Mutating a nanobody against an SRPBCC family protein

The target is an SRPBCC family protein from a Gammaproteobacteria bacterium.

Target sequence: MKKTLFSSSSFVKYFTILPTVVVLSFYTPFAQKIERAFIEEELTRVETNPDQSIEISINAPLQFVFDFLSTRLNEYIADARSLEFNHTSSESSGELGKGSVRKLTMEDNDFLIQRFLQFDPPFSYAYLTDMEESTLQAPLNYSLARYEFSEPDEGKTLVRVSVVYEPSSRLLAFFVRRVFNSALRKDFQRAREIIESNYQQTTQ

Starting nanobody, numbered sequentially along the chain: EVQLVESGGGLVQAGESLRLSCAASGSSISRAFVGWYRQPPGKQREGVAAITSLGKTFYAESVKGRFAISKANAKNTVYLQMNSLRPEDTAVYYCKVWLNRKDYWGQGTQVTVSS

Predicted structure:
């Protein structure tokens, strides 16, 4: 009977609820102090020595591109269904900003929880994806993405997307890198096409 | 707990095909991240192919176009179809499942390709 308690429905229910509890608890108590210092190191690394990056030129104005990429993630990430925001911890008074949390729900109902760490419109933002808060089965502990925007020519926006991440083990790193390479190339190429099409519609 | 049993290895001639199976028990692997790895004689283990929880496939450059990973969720099994085998594909092949933040490894199956 005591072995049943460890494998009991209570443990399964707790494990099944874990994504929801972790979402409602913006920072897990276990991780807040140690992970903040580590997160600051990763914010520096994503700017100075990222694990991967891509640059994309988009034929649309800076603010238009910034707004689309920061608020409409589900429209360009493959197999995404919906996107929800929680701004209760936002430093921008209930609007998207540093401290905002977003939930990307995939077509199979798994989800990713992303926490905004930097938000400086229209020039940059960064967010952390903590896989302990997420249900999507990926062999990562976390990833951190930074988007940088500039307008080198009028009506053309250059976007640099950089990521740092931690694979769950060294043997998984090969495939994790390929997954990120595919996502950076394919999803942001799709994003460019959508943004440019949408912008053309607004100029008429 | 997930337990993995690989099968389908053996001795074949160059140019022939093999299909490896990785049968899982204990939990469904329909949402798992699954990889095939191999360890050639005297070398370190290397990644061969992977299929993500959303069904996307990835391959090492040395096997792209020749190998195909697939998942049969109804059978709780992952396959590695290996075509146009070469002597350098000789290795012990391992199935790895990543599910609920844990790694599960099979025992490995030997593939030997003679020239």
């Amino acid at each position: 009977m005591k072995k049943t308690l460890f494998s009991s429905s209570s443990f399964v229910k707790y494990f099944t609820i874990l994504p929801t509890v972790v979402v409602l608890s913006f920072y897990t108590p276990f991780a807040q102090k140690i992970e903040r210092a580590f997160i600051e190191e990763e914010l520096t690394r994503v700017e100075t020595n990222p694990d991967q990056s891509i640059e994309i030129s988009i034929n649309a104005p800076l603010q238009f591109v910034f707004d689309f990429l920061s608020t409409r993630l589900n429209e360009y990430i493959a197999d995404a269904r919906s996107l929800e925001f929680n701004h209760t911890s936002s430093e921008s008074s209930g609007e998207l900003g540093k401290g905002s949390v977003r939930k990307l729900t995939m077509e199979d109902n798994d989800f990713l929880i992303q926490r905004f760490l930097q938000f400086d419109p229209p020039f940059s933002y960064a967010y952390l994806t903590d896989m302990e808060e997420s249900t999507l089965q990926a062999p990562l502990n976390y990833s951190l993405a930074r988007y940088e925007f500039s307008e080198p020519d009028e009506g053309k926006t250059l976007v640099r997307v950089s990521v740092v991440y931690e694979p769950s083990s060294r043997l998984l790193a090969f495939f994790v890198r390929r997954v990120f390479n595919s996502a950076l190339r394919k999803d942001f190429q799709r994003a460019r096409e959508i943004i440019e099409s949408n912008y053309q519609q607004t100029t008429q | 707990e997930v337990q993995l049993v690989e099968s389908g290895g053996g001795l074949v001639q160059a140019g022939e095909s093999l299909r490896l199976s990785c049968a899982a028990s204990g939990s469904s692997i329909s949402r798992a991240f699954v990889g095939w790895y191999r360890q050639p004689p005297g070398k370190q283990r290397e990644g061969v192919a992977a299929i993500t929880s959303l069904g996307k496939t990835f391959y090492a450059e040395s096997v792209k176009g020749r190998f195909a990973i697939s998942k049969a969720n109804a059978k709780n099994t992952v396959y590695l179809q290996m075509n146009s085998l070469r002597p350098e594909d000789t290795a012990v092949y391992y199935c790895k499942v990543w599910l609920n933040r844990k790694d599960y490894w099979g025992q490995g199956t030997q593939v030997t390709v003679s020239s």

All structures and mutation effects here come from computer prediction, not measurement.

In the starting binder, our first parent, CDR2 residue Lys56 forms a salt bridge with target Asp79. What happens if we mutate lysine 56 to isoleucine?

Result: The mutation is predicted to weaken binding. The variant cannot be placed reliably, but isoleucine has no charge, so losing the salt bridge is the likely cost.

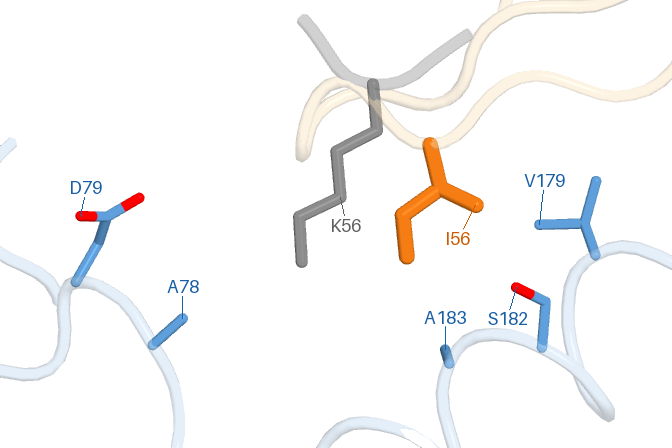
Lysine 56 to isoleucine near target Asp79, with the old side chain gray, the new one orange and target residues blue. Only one of the repeated predictions is pictured each time, with dashes for its possible hydrogen bonds; a bond that most other predictions lack is treated as absent in the text.

In CDR1, Phe33 rests against target Pro139 and Phe175. How does phenylalanine 33 to methionine fare?

Result: It scores below the parent, and its position on the target is uncertain. A flexible chain probably matches these rings less well than a flat aromatic does.

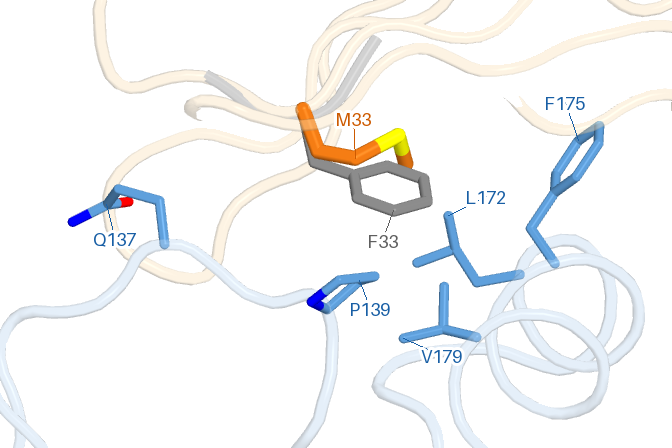
Phenylalanine 33 to methionine, overlaid on the parent near target Pro139 and Phe175.

The backbone of CDR2 residue Tyr59 hydrogen-bonds to target Arg178. What would you expect from tyrosine 59 to lysine?

Result: It comes out behind in the prediction, without a dependable model of the complex. Lysine offers the same backbone, so that contact does not explain the loss.

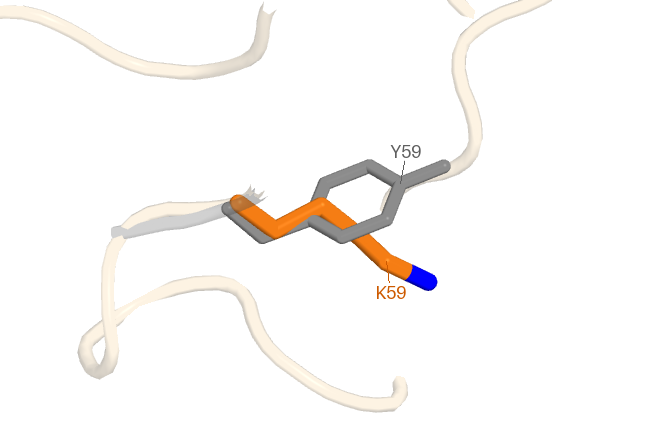
Tyrosine 59 to lysine, overlaid on the parent, with no target residue close enough to draw.

In CDR3, Trp98 lies against target loop residues Ala138, Pro139 and Ser168. What does tryptophan 98 to phenylalanine do?

Result: It is predicted to strengthen binding, and the variant becomes the parent. Phe98 keeps those contacts and adds target Gln137, while binder Arg101 leaves target Glu132 and hydrogen-bonds to the backbone of target Ala138. The smaller ring may let CDR3 settle closer.

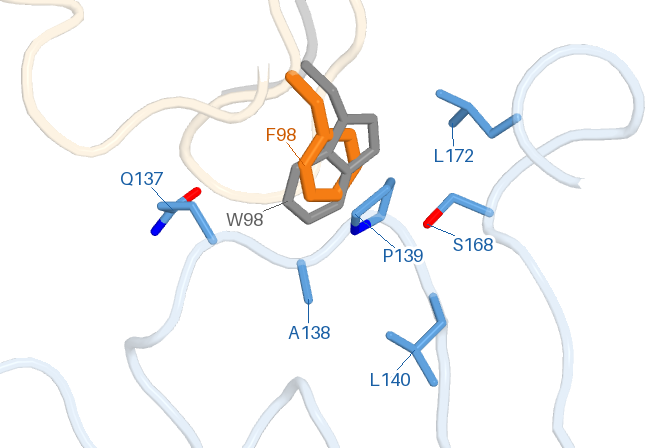
Tryptophan 98 to phenylalanine beside target Gln137, Ala138, Pro139 and Ser168.

Return to binder Phe33, against target Pro139 and Phe175. What about phenylalanine 33 to serine?

Result: This trial scores far below the parent and yields no trustworthy placement. Small, polar serine presumably gives up hydrophobic packing that methionine could partly supply.

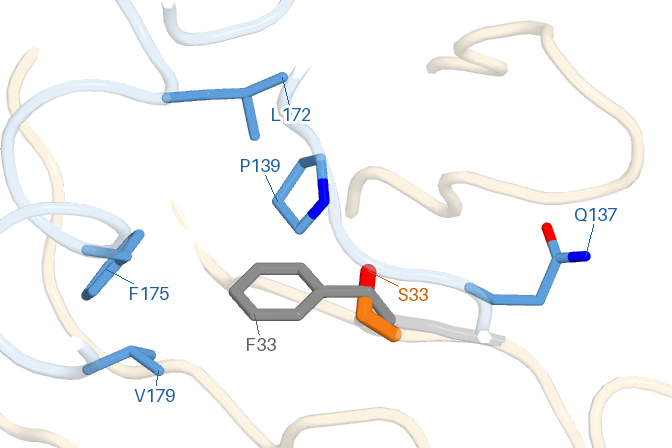
Phenylalanine 33 to serine, overlaid on the parent near target Pro139 and Phe175.

Asp103 in CDR3 only grazes target Ser169 and Leu172. Does aspartate 103 to threonine make a difference?

Result: The variant is far inferior by the score, and its binding mode is unresolved. Such faint contacts do not explain so large a drop.

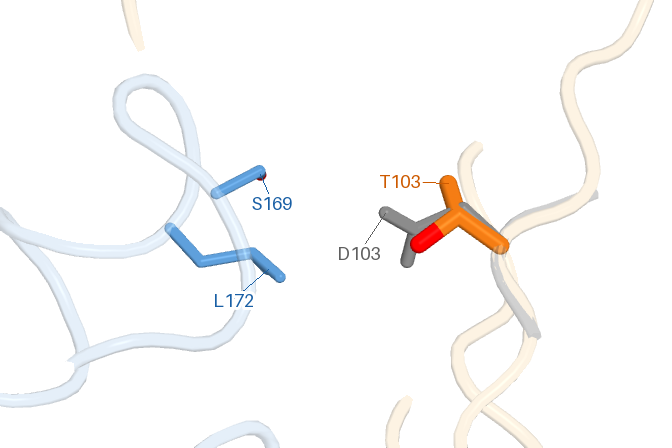
Aspartate 103 to threonine, overlaid on the parent near target Ser169 and Leu172.

Leu54 in CDR2 nestles against target Met106, Asp108 and Leu136. What follows from leucine 54 to proline?

Result: Predicted binding weakens greatly, with no clear arrangement on the target. Proline lacks leucine's reach and constrains the backbone, so it may both lose packing and distort CDR2.

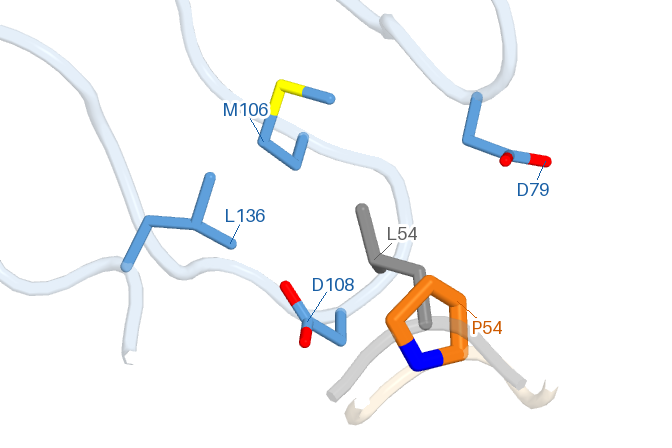
Leucine 54 to proline, overlaid on the parent near target Met106, Asp108 and Leu136.

Arg101 in CDR3 now hydrogen-bonds to target Asn141 and to the target backbone at Ala138 and Leu140. How does arginine 101 to tryptophan compare?

Result: It falls far behind in the prediction, and its contacts cannot be trusted. A rigid indole probably cannot reproduce arginine's spread of hydrogen bonds along this loop.

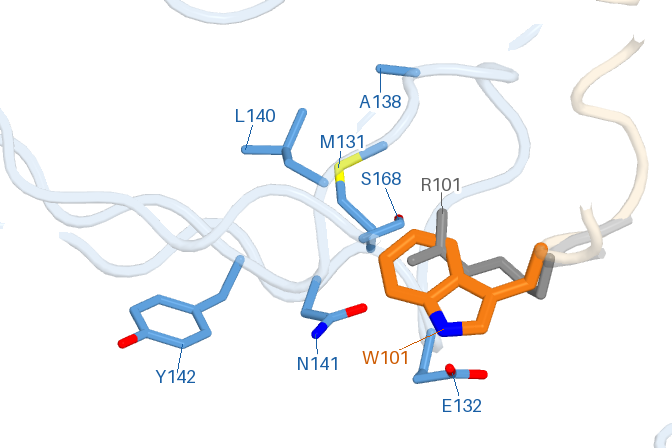
Arginine 101 to tryptophan, overlaid on the parent near target Ala138, Leu140 and Asn141.

Binder Asp103 still just brushes target Ser169 and Leu172. What about aspartate 103 to glutamate?

Result: It scores above the parent and is carried forward. Glu103 hydrogen-bonds to target Ser169 and lies against Leu172, which binder Phe98 now touches too. The extra methylene probably lets the carboxylate span a gap for which aspartate and threonine are too short.

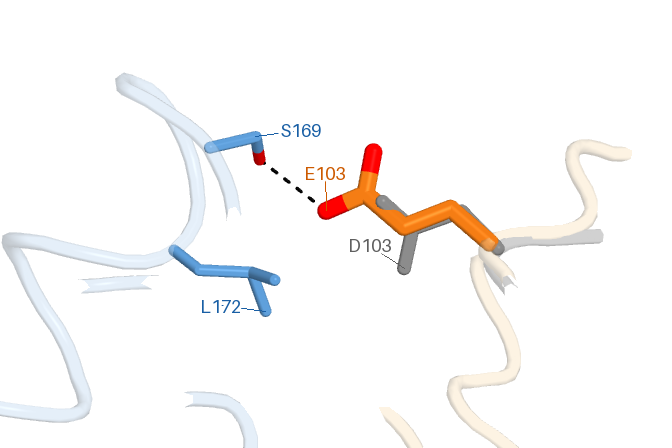
Aspartate 103 to glutamate beside target Ser169 and Leu172.

In this parent, binder Phe33 touches target Leu172 as well as Pro139 and Phe175. How does phenylalanine 33 to serine do here?

Result: Again it scores far below the parent, with no reliable docking. Serine likely leaves a hollow between the target's loop and helix.

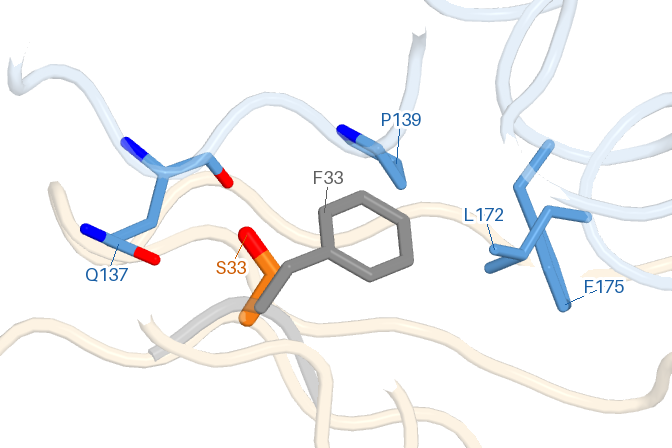
Phenylalanine 33 to serine, overlaid on the parent near target Pro139, Leu172 and Phe175.

Lys102 in CDR3 makes no lasting contact with the target. What does lysine 102 to asparagine bring?

Result: The two score about level, and the parent stays. Asn102 finds no consistent partner either, which suggests this side chain contributes little to the interface.

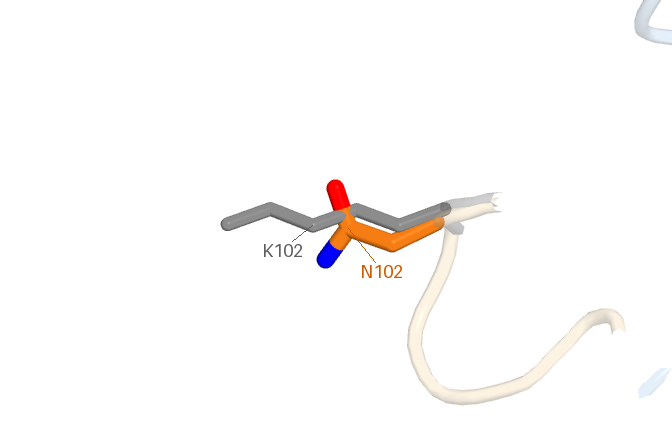
Lysine 102 to asparagine, with no target residue close enough to draw.

Phe58 in CDR2 leans on target helix residues Arg178 and Val179 and on nearby Ser182. Which way does phenylalanine 58 to isoleucine go?

Result: It comes out ahead in the prediction and gives us a new parent. Ile58 keeps target Arg178 and Val179 and trades Ser182 for Phe175. The branched side chain seems to fit the helix's hydrophobic face better.

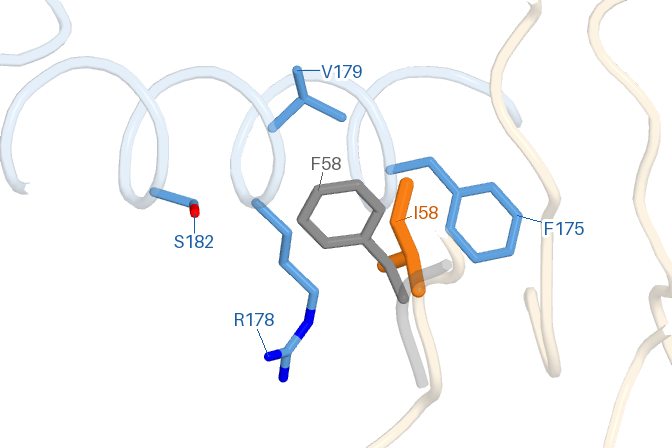
Phenylalanine 58 to isoleucine beside target Phe175, Arg178, Val179 and Ser182.

Binder Phe33 still meets target Pro139 and Leu172, and now shares target Phe175 with binder Ile58. What does phenylalanine 33 to serine do in this setting?

Result: It is once more far inferior by the score, with no convincing complex. Ile58 apparently cannot stand in for the missing ring.

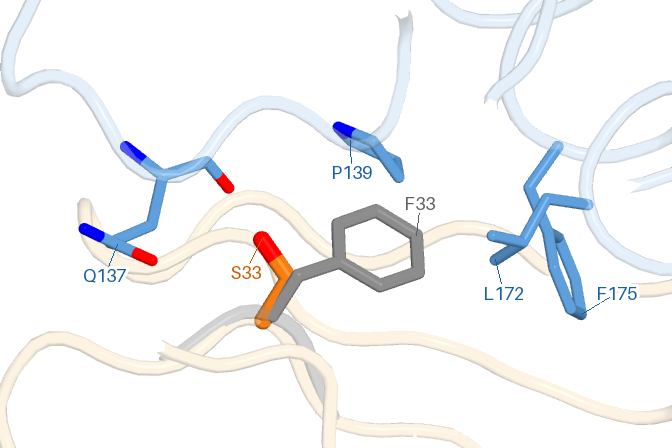
Phenylalanine 33 to serine, overlaid on the parent near target Gln137, Pro139, Leu172 and Phe175.

Ser53 in CDR2 sits against target Gln137. What would you expect from serine 53 to leucine?

Result: The mutation is predicted to weaken binding sharply. The variant's placement is uncertain, but leucine may simply be too bulky so close to the target loop.

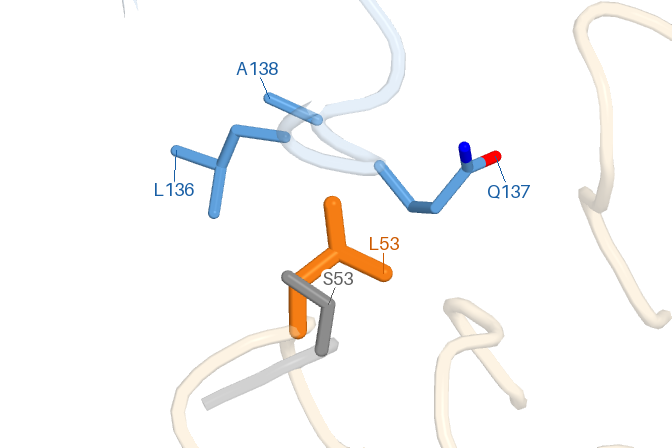
Serine 53 to leucine, overlaid on the parent near target Leu136, Gln137 and Ala138.

Leu99 in CDR3 also presses on target Gln137. How does leucine 99 to valine fare?

Result: It scores far below the parent. Val99 hardly reaches Gln137, binder Phe33 loses target Leu172, and binder Leu54 loses target Asp108. Binder Arg31 gains packing against target Asp110, and binder Ser53 and Arg101 gain hydrogen bonds to Gln137, without making up the difference. The shorter side chain may shift how the whole binder sits.

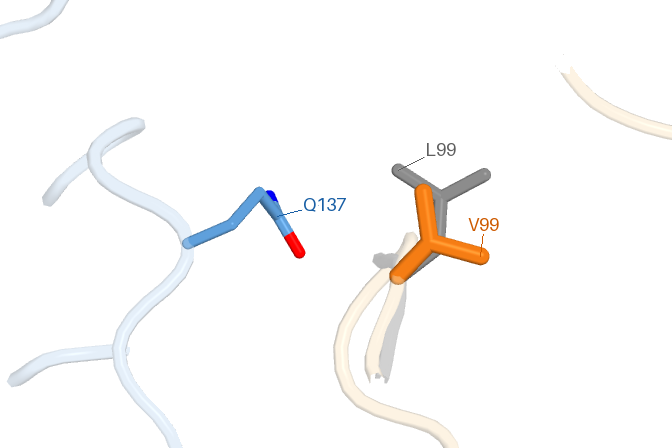
Leucine 99 to valine beside target Gln137.

Stay with binder Leu99 and its contact with target Gln137. What about leucine 99 to tyrosine?

Result: The prediction is essentially unchanged, so leucine stays. Tyr99 also rests on Gln137, suggesting that sufficient reach matters more here than exact shape.

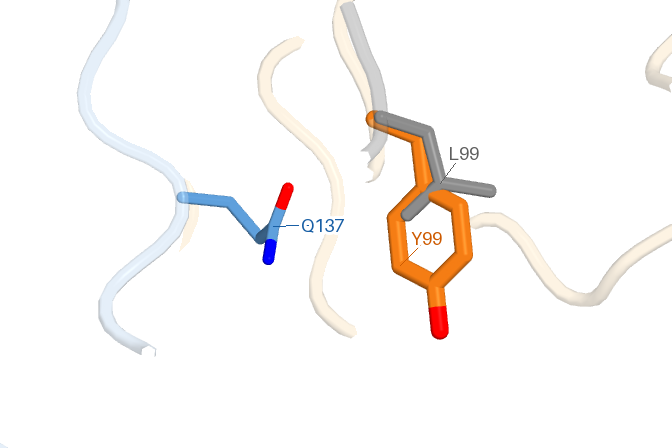
Leucine 99 to tyrosine beside target Gln137.

Binder Glu103 hydrogen-bonds to target Ser169 and lies against Leu172. What happens when we mutate glutamate 103 to aspartate?

Result: The variant is inferior by the score, and glutamate stays. Asp103 only skims both target residues, supporting the idea that length matters at this position.

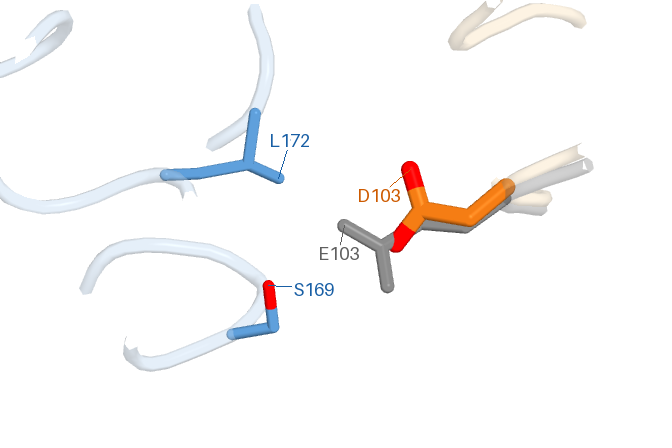
Glutamate 103 to aspartate beside target Ser169 and Leu172.

The best design carries tryptophan 98 to phenylalanine, aspartate 103 to glutamate and phenylalanine 58 to isoleucine. It scores far above the starting nanobody, and its interface is predicted with confidence.

Final sequence: EVQLVESGGGLVQAGESLRLSCAASGSSISRAFVGWYRQPPGKQREGVAAITSLGKTIYAESVKGRFAISKANAKNTVYLQMNSLRPEDTAVYYCKVFLNRKEYWGQGTQVTVSS

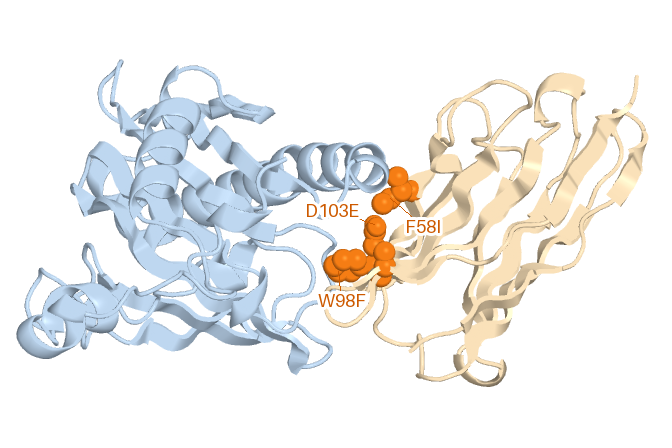
The final complex, with the target pale blue, the binder pale orange and the mutated side chains as orange spheres.

So what does this target want from a binder? Across the surface formed by target Pro139 and helix residues Leu172, Phe175 and Val179, the predictions favor well-fitted hydrophobic side chains: phenylalanine at binder positions 33 and 98, and isoleucine at 58. Framework residues Tyr37, Arg45 and Trp105 cover target Leu171, though no trial tests them. Along the target loop around Gln137, the favored binder has a small serine at 53, leucine at 54, and leucine or tyrosine at 99.

The predictions also favor long, charged side chains that reach polar partners: binder Lys56 for target Asp79, Arg101 for the target's loop backbone and Asn141, and Glu103 for target Ser169. They argue against removing the ring at binder position 33, shortening 99 or 103, and placing leucine at 53, proline at 54, isoleucine at 56, lysine at 59 or tryptophan at 101.